# Replacements in a nanobody against a helix-turn-helix regulator

The target was a helix-turn-helix transcriptional regulator from Betaproteobacteria.

Target sequence: MPPSIKPSDAQQRFASNMRRIRLAKNLTQEKVAEAADLHVNYISSVERAKRNISIRNIERIAIALDVPMSVLLMDEQEAQHTPAPLPASNPSKGP

Starting nanobody, numbered sequentially along the chain: EVQLVESGGGVVQPGRSLRLSCAASGFTISSSYMHWVRQAPGKGLEWIGNIDNEGFTYYNPSLKSLVTISRDDSTNTLYLQMNSLRAEDTAIYYCARGGEPGLSGREAIRLLDSWGKGTLVTVSS

Predicted structure:
């Protein structure tokens, strides 16, 4: 059960983090590809963990998603244990 | 010394197909990111697509129904198959080598490190 990280585990970790962050920011793969200057099919392959992504492309994607590179490499177990953020209080609900 | 030599250009009628070749020497194309780029008369460079070191191909969306990129690792040769050619496909066609995976468009062109001399394709009735 422990967290021996292998190259394929790293690809799965990046793919899962990337998809999670992209969806949380309401971005399509096409928008991320455009912002990162990467082909959309490359982005799709990375999110399906089919690519051993280069560190320069990790940086391009991090910039496109407006997050630090470290967030894209987080341990999935650590990400799963992070409490879901509460929705921001909506000021229109009442003064 | 890295060299890229395109061939197969010429005059072709609209609607026909043409296959361009790019013979590479001084490096192994299967360990590189190989691209095709074209330049129509009076226009800038247009990225056509690439084939990466794992054999995945990526194409300019506006051209993907027209083109197929392939390579023959045993002859160290890159190919561009073009179908249903139109007058607007008249251009000098270049093969080129890049150093980074996944790039497309103008960013891919900007980071190409080796270029062939090009081969002219004229599509004319």
């Amino acid at each position: 059960m422990p967290p021996s990280i292998k190259p394929s585990d790293a690809q799965q970790r990046f793919a899962s983090n990337m998809r999670r962050i992209r969806l949380a920011k309401n971005l399509t793969q096409e928008k991320v590809a455009e912002a990162a200057d990467l082909h959309v099919n490359y982005i799709s392959s990375v999110e399906r963990a089919k690519r051993n992504i280069s560190i320069r492309n990790i940086e391009r994607i991090a910039i496109a998603l407006d997050v630090p590179m470290s967030v894209l490499l987080m341990d999935e177990q650590e990400a799963q244990h992070t409490p879901a953020p509460l929705p921001a209080s909506n000021p229109s609900k009442g003064p | 010394e890295v060299q890229l030599v395109e061939s197969g250009g010429g005059v072709v009628q609209p609607g026909r197909s043409l296959r361009l070749s790019c013979a590479a020497s001084g490096f192994t194309i299967s360990s590189s990111y190989m691209h095709w780029v074209r330049q129509a008369p009076g226009k800038g460079l247009e990225w056509i697509g690439n084939i990466d070191n794992e054999g995945f191909t990526y194409y300019n969306p506006s051209l993907k129904s027209l083109v197929t990129i392939s390579r023959d690792d045993s002859t160290n040769t890159l190919y561009l198959q073009m179908n249903s050619l139109r007058a607007e496909d008249t251009a000098i066609y270049y093969c080129a080598r890049g150093g980074e995976p996944g790039l497309s468009g103008r960013e891919a062109i900007r980071l190409l490190d080796s270029w062939g001399k090009g081969t002219l394709v004229t599509v004319s009735s």

All structures were computed rather than measured, as was every verdict on whether a replacement strengthened, weakened or maintained binding.

## Mutant 1: Y59V and S104G

With the starting nanobody as the reference, Y59V in CDR2 and S104G in CDR3 were predicted to diminish binding greatly. Both original residues had met the target's His39, Tyr59 through a backbone hydrogen bond and Ser104 through packing. The mutant could not be placed on the target with confidence, so its contacts were unknown.

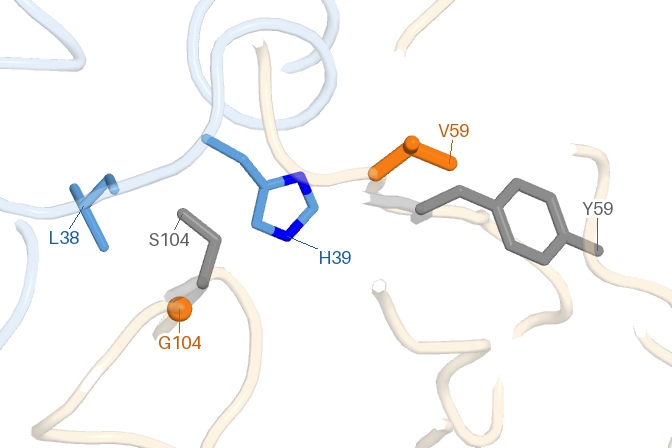
S104G and Y59V near target Leu38 and His39, with old side chains in gray, new ones in orange and target residues in blue. Here and below, any dashes link polar atoms that lie close in one sampled model; some don't hold up in repeat predictions, and the text doesn't count them.

## Mutant 2: G102N and E107D

The CDR3 replacements G102N and E107D ranked far worse than the reference. Gly102 had hydrogen-bonded to target His39, backbone to backbone, while Glu107 had rested against the like-charged target Asp37. No reliable pose emerged. Asparagine may have crowded a close backbone approach, and aspartate retained the negative charge.

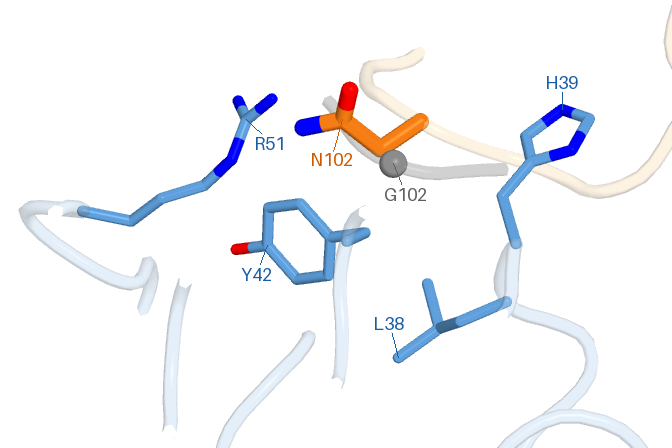
G102N with target Leu38, His39, Tyr42 and Arg51.

## Mutant 3: Y59F and G102L

Pairing Y59F with G102L was strongly disfavored by the calculation. Both positions had made backbone hydrogen bonds to target His39, and the mutant's placement was uncertain. Phenylalanine only removes a hydroxyl, whereas leucine adds bulk where there was no side chain, making G102L the likelier, though unproven, cause.

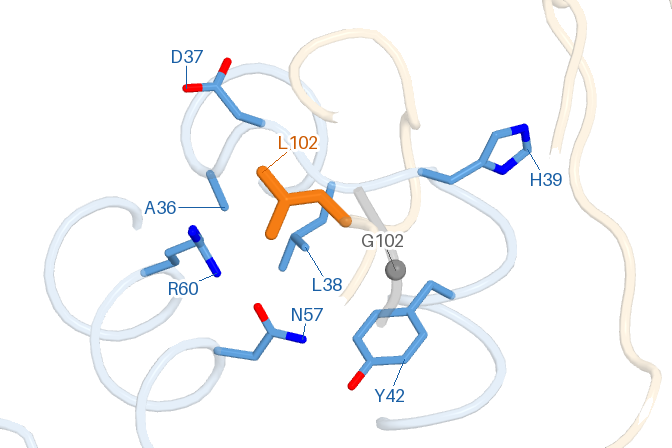
G102L laid onto the reference pose, near target Asp37, Leu38, His39 and Tyr42.

## Mutant 4: Y58I and Y59W

The adjacent CDR2 replacements Y58I and Y59W ranked worse than the reference. Tyr58 had packed against the target's His39, Asn41 and Tyr42, beside the backbone bond from binder Tyr59. There was no trustworthy model of the new contacts, but a branched isoleucine plausibly covered this patch less well than a flat ring.

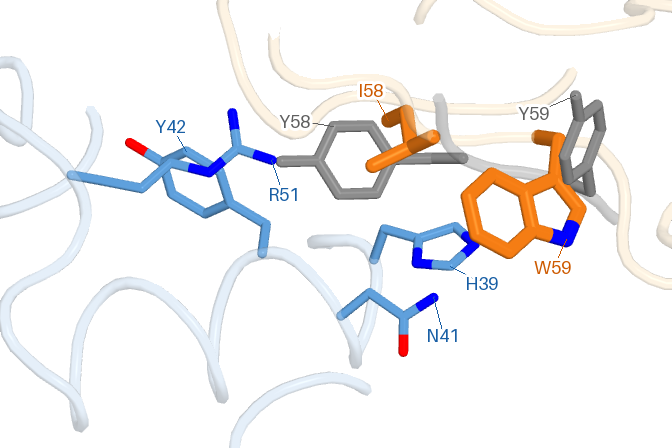
Y58I and Y59W beside target His39, Asn41, Tyr42 and Arg51.

## Mutant 5: Y58R and L111W

Y58R, combined with L111W in CDR3, was predicted to be very harmful. It removed the Tyr58 ring and enlarged Leu111, which had only grazed target Arg60. The binding geometry was unresolved. Arginine might have been repelled by the nearby target Arg51, although the bulky tryptophan could also have contributed.

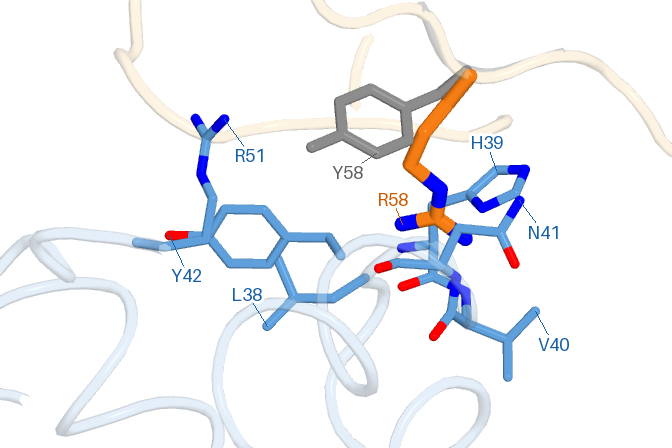
Y58R superimposed on the reference pose, near target His39, Asn41, Tyr42 and Arg51.

## Mutant 6: G98N and S104P

With G98N and S104P in CDR3, the modelled interface deteriorated sharply. Gly98 had made no lasting target contact, and Ser104 had leaned on target His39. No dependable pose was found. Losing a glycine and gaining a proline both restrict the backbone, so the loop may have been unable to keep its shape.

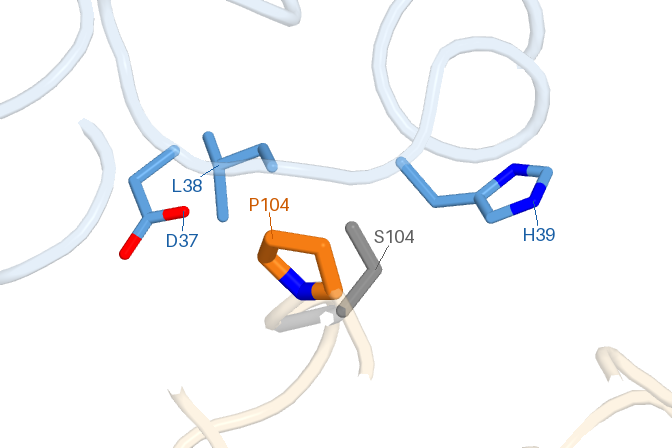
S104P next to target Asp37, Leu38 and His39.

## Mutant 7: P101D and G105P

P101D and G105P in CDR3 were predicted to boost binding, and this mutant became the reference. Asp101 kept the backbone hydrogen bond that proline had made to target Asn57 and added a salt bridge to target Arg51. Position 105 had no persistent contact before or after.

Elsewhere, binder Tyr58 gained a hydrogen bond to target Arg51. Binder Ser104 traded its packing against target His39 for packing and a backbone-to-backbone bond with target Asp37, while binder Leu103 stopped packing against target Arg60. The benefit could have come from the new charge pair, a loop reshaped by relocating its proline, or both.

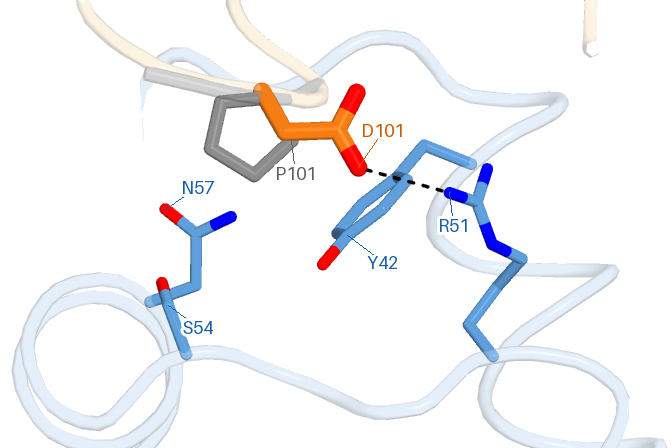
P101D among target Tyr42, Arg51, Ser54 and Asn57.

## Mutant 8: S32A and D101K

S32A in CDR1, together with D101K, ranked worse than the new reference. Neither residue at position 32 engaged the target steadily. Lys101 preserved the backbone bond to target Asn57 and packed against target Tyr42 and Arg51, but put a positive charge beside that arginine. Exchanging attraction for repulsion was the likeliest explanation.

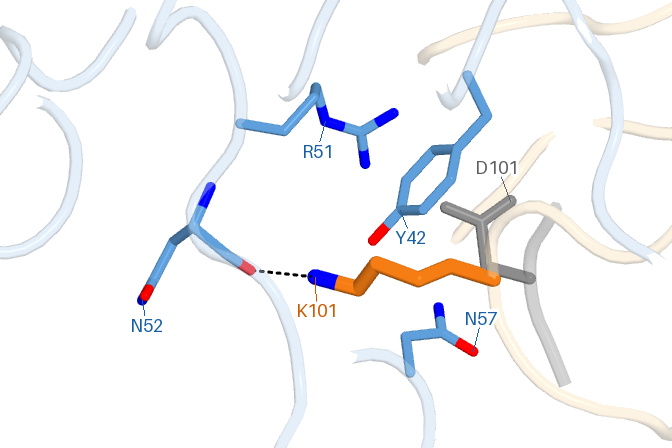
D101K with target Tyr42, Arg51, Asn52 and Asn57.

## Mutant 9: Y58Q and Y59H

The calculation heavily disfavored Y58Q with Y59H. In the reference, Tyr58 had combined ring packing with a hydrogen bond to target Arg51, and Tyr59 had retained its backbone bond to target His39. The mutant had no convincing pose. Glutamine can form hydrogen bonds but, like isoleucine and arginine, lacks the aromatic face this patch seemed to prefer.

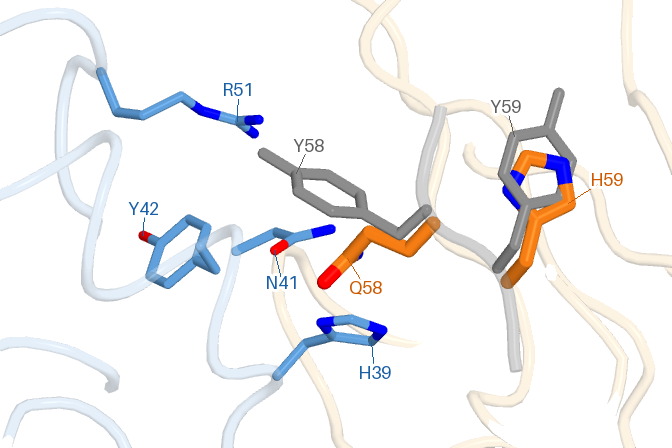
Y58Q and Y59H near target His39, Asn41, Tyr42 and Arg51.

## Mutant 10: E54W and F56D

E54W and F56D in CDR2 were predicted to diminish binding severely. Both original residues had engaged target Arg51, Glu54 by a salt bridge and Phe56 by packing. The new arrangement could not be established. Perhaps a short aspartate at 56 could not stand in for the acid lost at 54, or tryptophan did not fit.

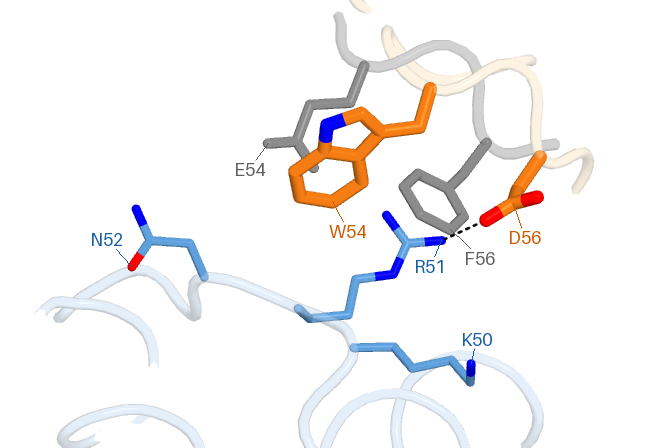
E54W and F56D beside target Lys50, Arg51 and Asn52.

## Mutant 11: F56E and E107L

F56E and E107L ranked far better and were carried forward, alongside P101D and G105P, as the reference. Glu56 packed against target Arg51 as phenylalanine had, without forming a salt bridge. Leu107 kept the packing against target Asp37 while removing the like-charge pairing of Glu107. Binder Asp101 also gained packing with target Tyr42, and binder Tyr58 lost its hydrogen bond to target Arg51.

Relief of repulsion was a plausible reason for the gain, and an extra acid near an arginine may have helped too. Neither replacement was tested alone.

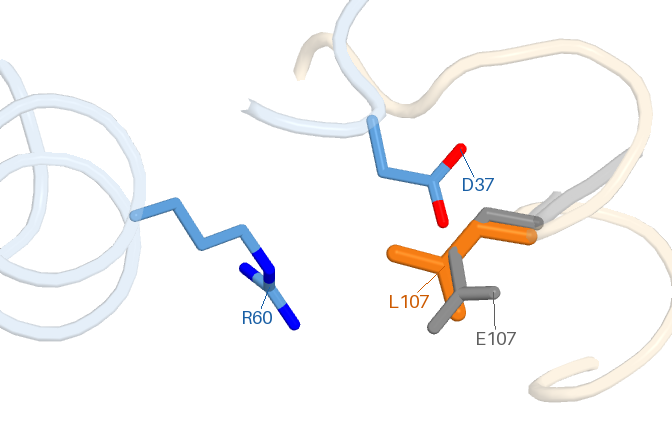
E107L with target Asp37 and Arg60.

## Mutant 12: G102Y and S104V

Against this reference, G102Y and S104V were predicted to be highly harmful. Gly102 had still bonded to the backbone of target His39. Ser104 had packed against target Asp37 and Leu38, holding Asp37 through a backbone-to-backbone bond and further hydrogen bonding. Although no pose was credible, tyrosine's bulk and valine's lack of a hydroxyl both seemed ill suited to this close fit.

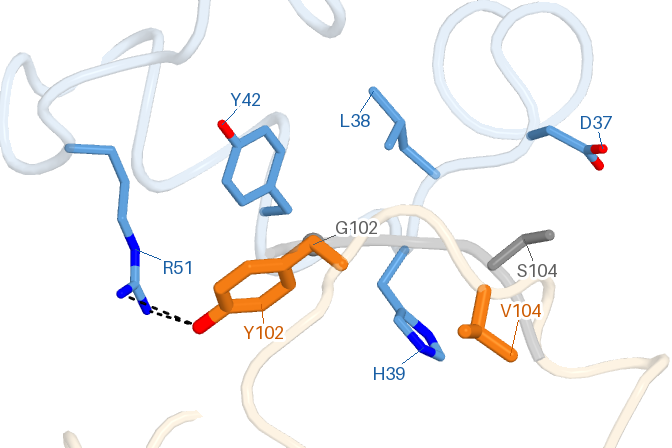
G102Y and S104V near target Asp37, Leu38, His39 and Tyr42.

## Mutant 13: L103I and S104Y

The modelled interface deteriorated greatly with L103I and S104Y. Leu103 had only brushed the target's Asp37 to His39 loop, Asn57 and Arg60, whereas Ser104 had been hydrogen-bonded to that loop. The mutant's position remained uncertain. Tyrosine was the more drastic replacement and may have been too large for the space serine occupied.

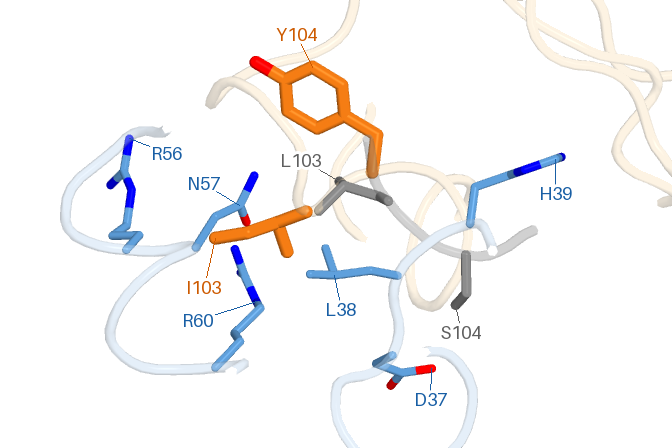
S104Y and L103I overlaid on the reference pose, with target Asp37, Leu38, His39, Asn57 and Arg60.

## Mutant 14: S31D and S104P

S31D in CDR1 with S104P ranked far below the reference. Ser31 had lacked any stable target contact, unlike Ser104 at target Asp37, and the mutant could not be reliably positioned. Proline has neither a hydroxyl nor a backbone amide hydrogen to donate. Its presence in mutant 6 as well cast suspicion on S104P.

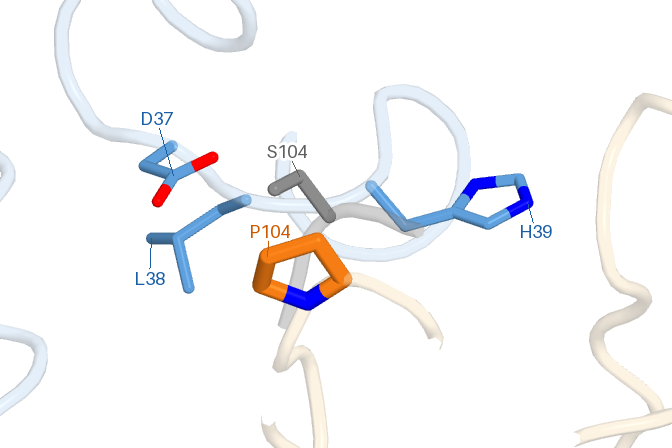
S104P alongside target Asp37, Leu38 and His39.

## Mutant 15: G102A and S104K

G102A with S104K was strongly disfavored by the calculation. The original pair had fastened CDR3 to the target backbone at His39 and Asp37, and no clear binding mode replaced that arrangement. Lysine could in principle pair with target Asp37, but small size may have mattered more here than complementary charge.

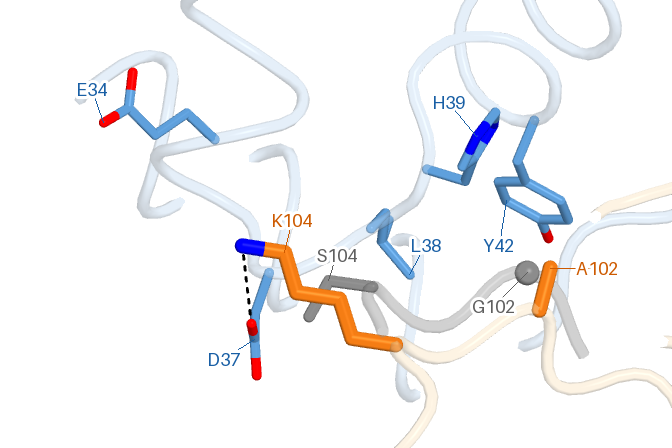
S104K and G102A near target Glu34, Asp37, Leu38 and His39.

## Mutant 16: L103A and R106K

The CDR3 replacements L103A and R106K were predicted to diminish binding sharply. Ala103 still skimmed the target's Asp37 to His39 loop but no longer reached its Asn57 or Arg60. Arg106 had formed a salt bridge with target Asp37, whereas Lys106 made no steady contact. Binder Glu56 also lost its packing against target Arg51, although binder Asp101 gained a hydrogen bond to target Tyr42.

Keeping the positive charge thus did not keep the salt bridge, perhaps because arginine's reach and broad guanidinium group were needed. Leu103 may also have supported the loop's shape.

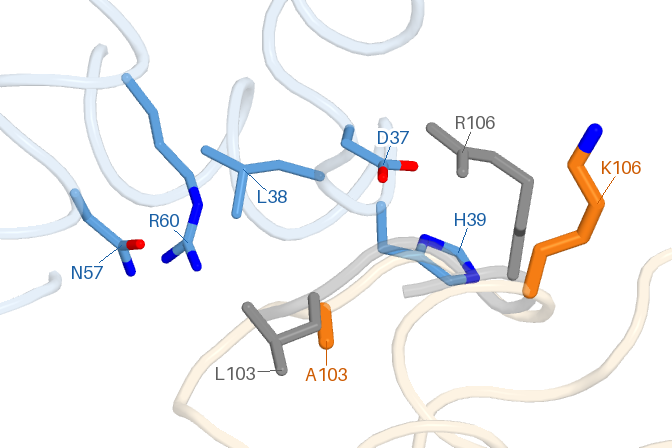
L103A and R106K with target Asp37, Leu38, His39, Asn57 and Arg60.

## Mutant 17: G102L and S104H

Combining G102L and S104H ranked far worse than the reference. Glycine and serine had hydrogen-bonded to target His39 and Asp37, respectively, and their successors yielded no secure pose. Larger side chains probably held the two backbones apart.

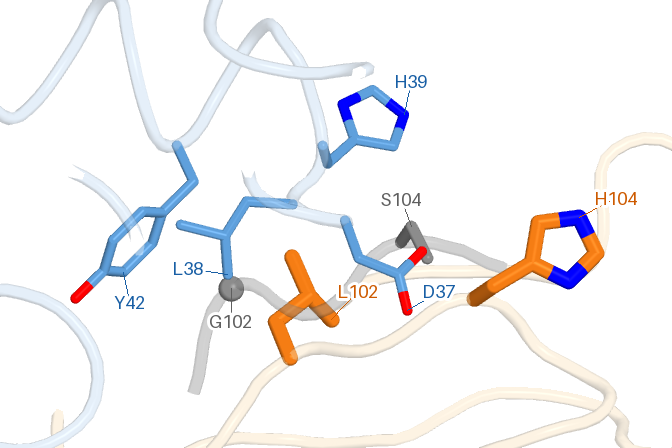
S104H and G102L beside target Asp37, Leu38, His39 and Tyr42.

## Mutant 18: L107R and L111G

L107R and L111G were predicted to be harmful. Arg107 maintained leucine's packing against target Asp37 and added a salt bridge to it, but also approached the positive target Arg60. Gly111 lost leucine's glancing contact with that arginine. With opposite target charges nearby, position 107 may have been best served by a neutral residue, though glycine at 111 could also have loosened CDR3.

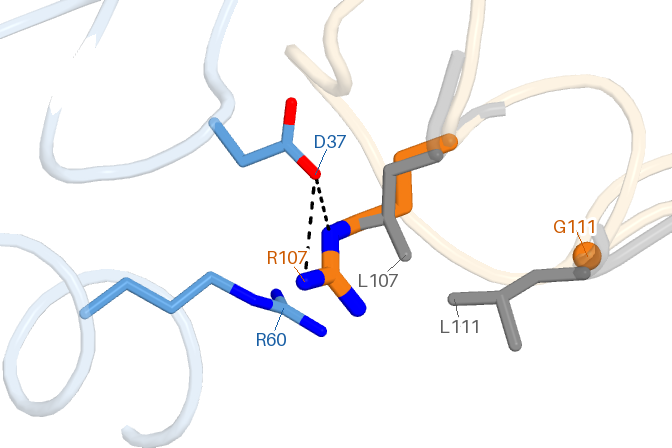
L107R and L111G near target Asp37 and Arg60.

## Mutant 19: E100M and S104Y

With E100M and S104Y in CDR3, the modelled interface deteriorated severely. Glu100 had packed against target Arg56 and formed salt bridges with it and target Arg60, which neutral methionine cannot do. The complex was too uncertain to interpret. Because S104Y had also appeared in the low-ranking mutant 13, the cost of losing Glu100 remained unclear.

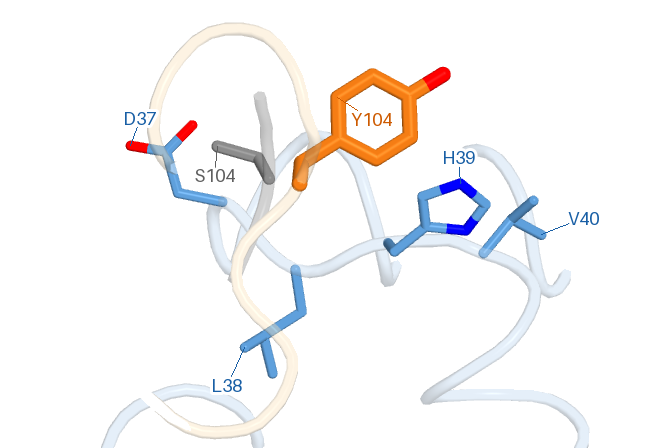
S104Y with target Asp37, Leu38, His39 and Val40.

## The final design: F56E, P101D, G105P and E107L

Mutant 11 was the best design overall. It ranked far better than the starting nanobody, and its interface was predicted with moderate confidence.

Final sequence: EVQLVESGGGVVQPGRSLRLSCAASGFTISSSYMHWVRQAPGKGLEWIGNIDNEGETYYNPSLKSLVTISRDDSTNTLYLQMNSLRAEDTAIYYCARGGEDGLSPRLAIRLLDSWGKGTLVTVSS

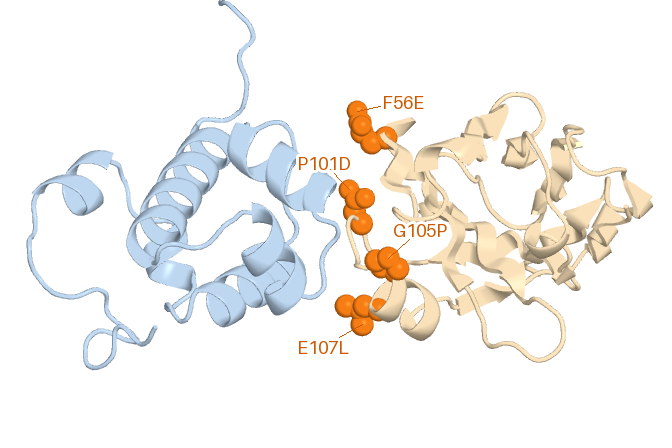
The whole final complex, with the target in pale blue, the binder in pale orange and the F56E, P101D, G105P and E107L side chains as orange spheres.

## What this target wants from a binder

The predictions favored acidic side chains facing the target's arginines. Binder Asp52 and Glu54 formed salt bridges with target Arg51, with binder Glu56 packed alongside, while binder Glu100 paired with target Arg56 and Arg60. Binder Asp101 packed against target Tyr42 and kept its backbone bond to target Asn57, although its earlier salt bridge was absent from the final model.

Along the target's Asp37 to Tyr42 stretch, they favored aromatic packing from binder Tyr58 and framework Trp47, a backbone bond from binder Tyr59, and the small binder residues Gly102 and Ser104, which apparently let the backbones meet. Target Asp37 was best matched by arginine at binder position 106 and a neutral, hydrophobic leucine at 107.

Because replacements came in pairs, single-position preferences remained inferences. With that caveat, the predictions favored avoiding added bulk at binder position 102, replacement of Ser104, loss of the ring at 58, the acid at 54 or the arginine at 106, positive charge at 101, and either charge at 107.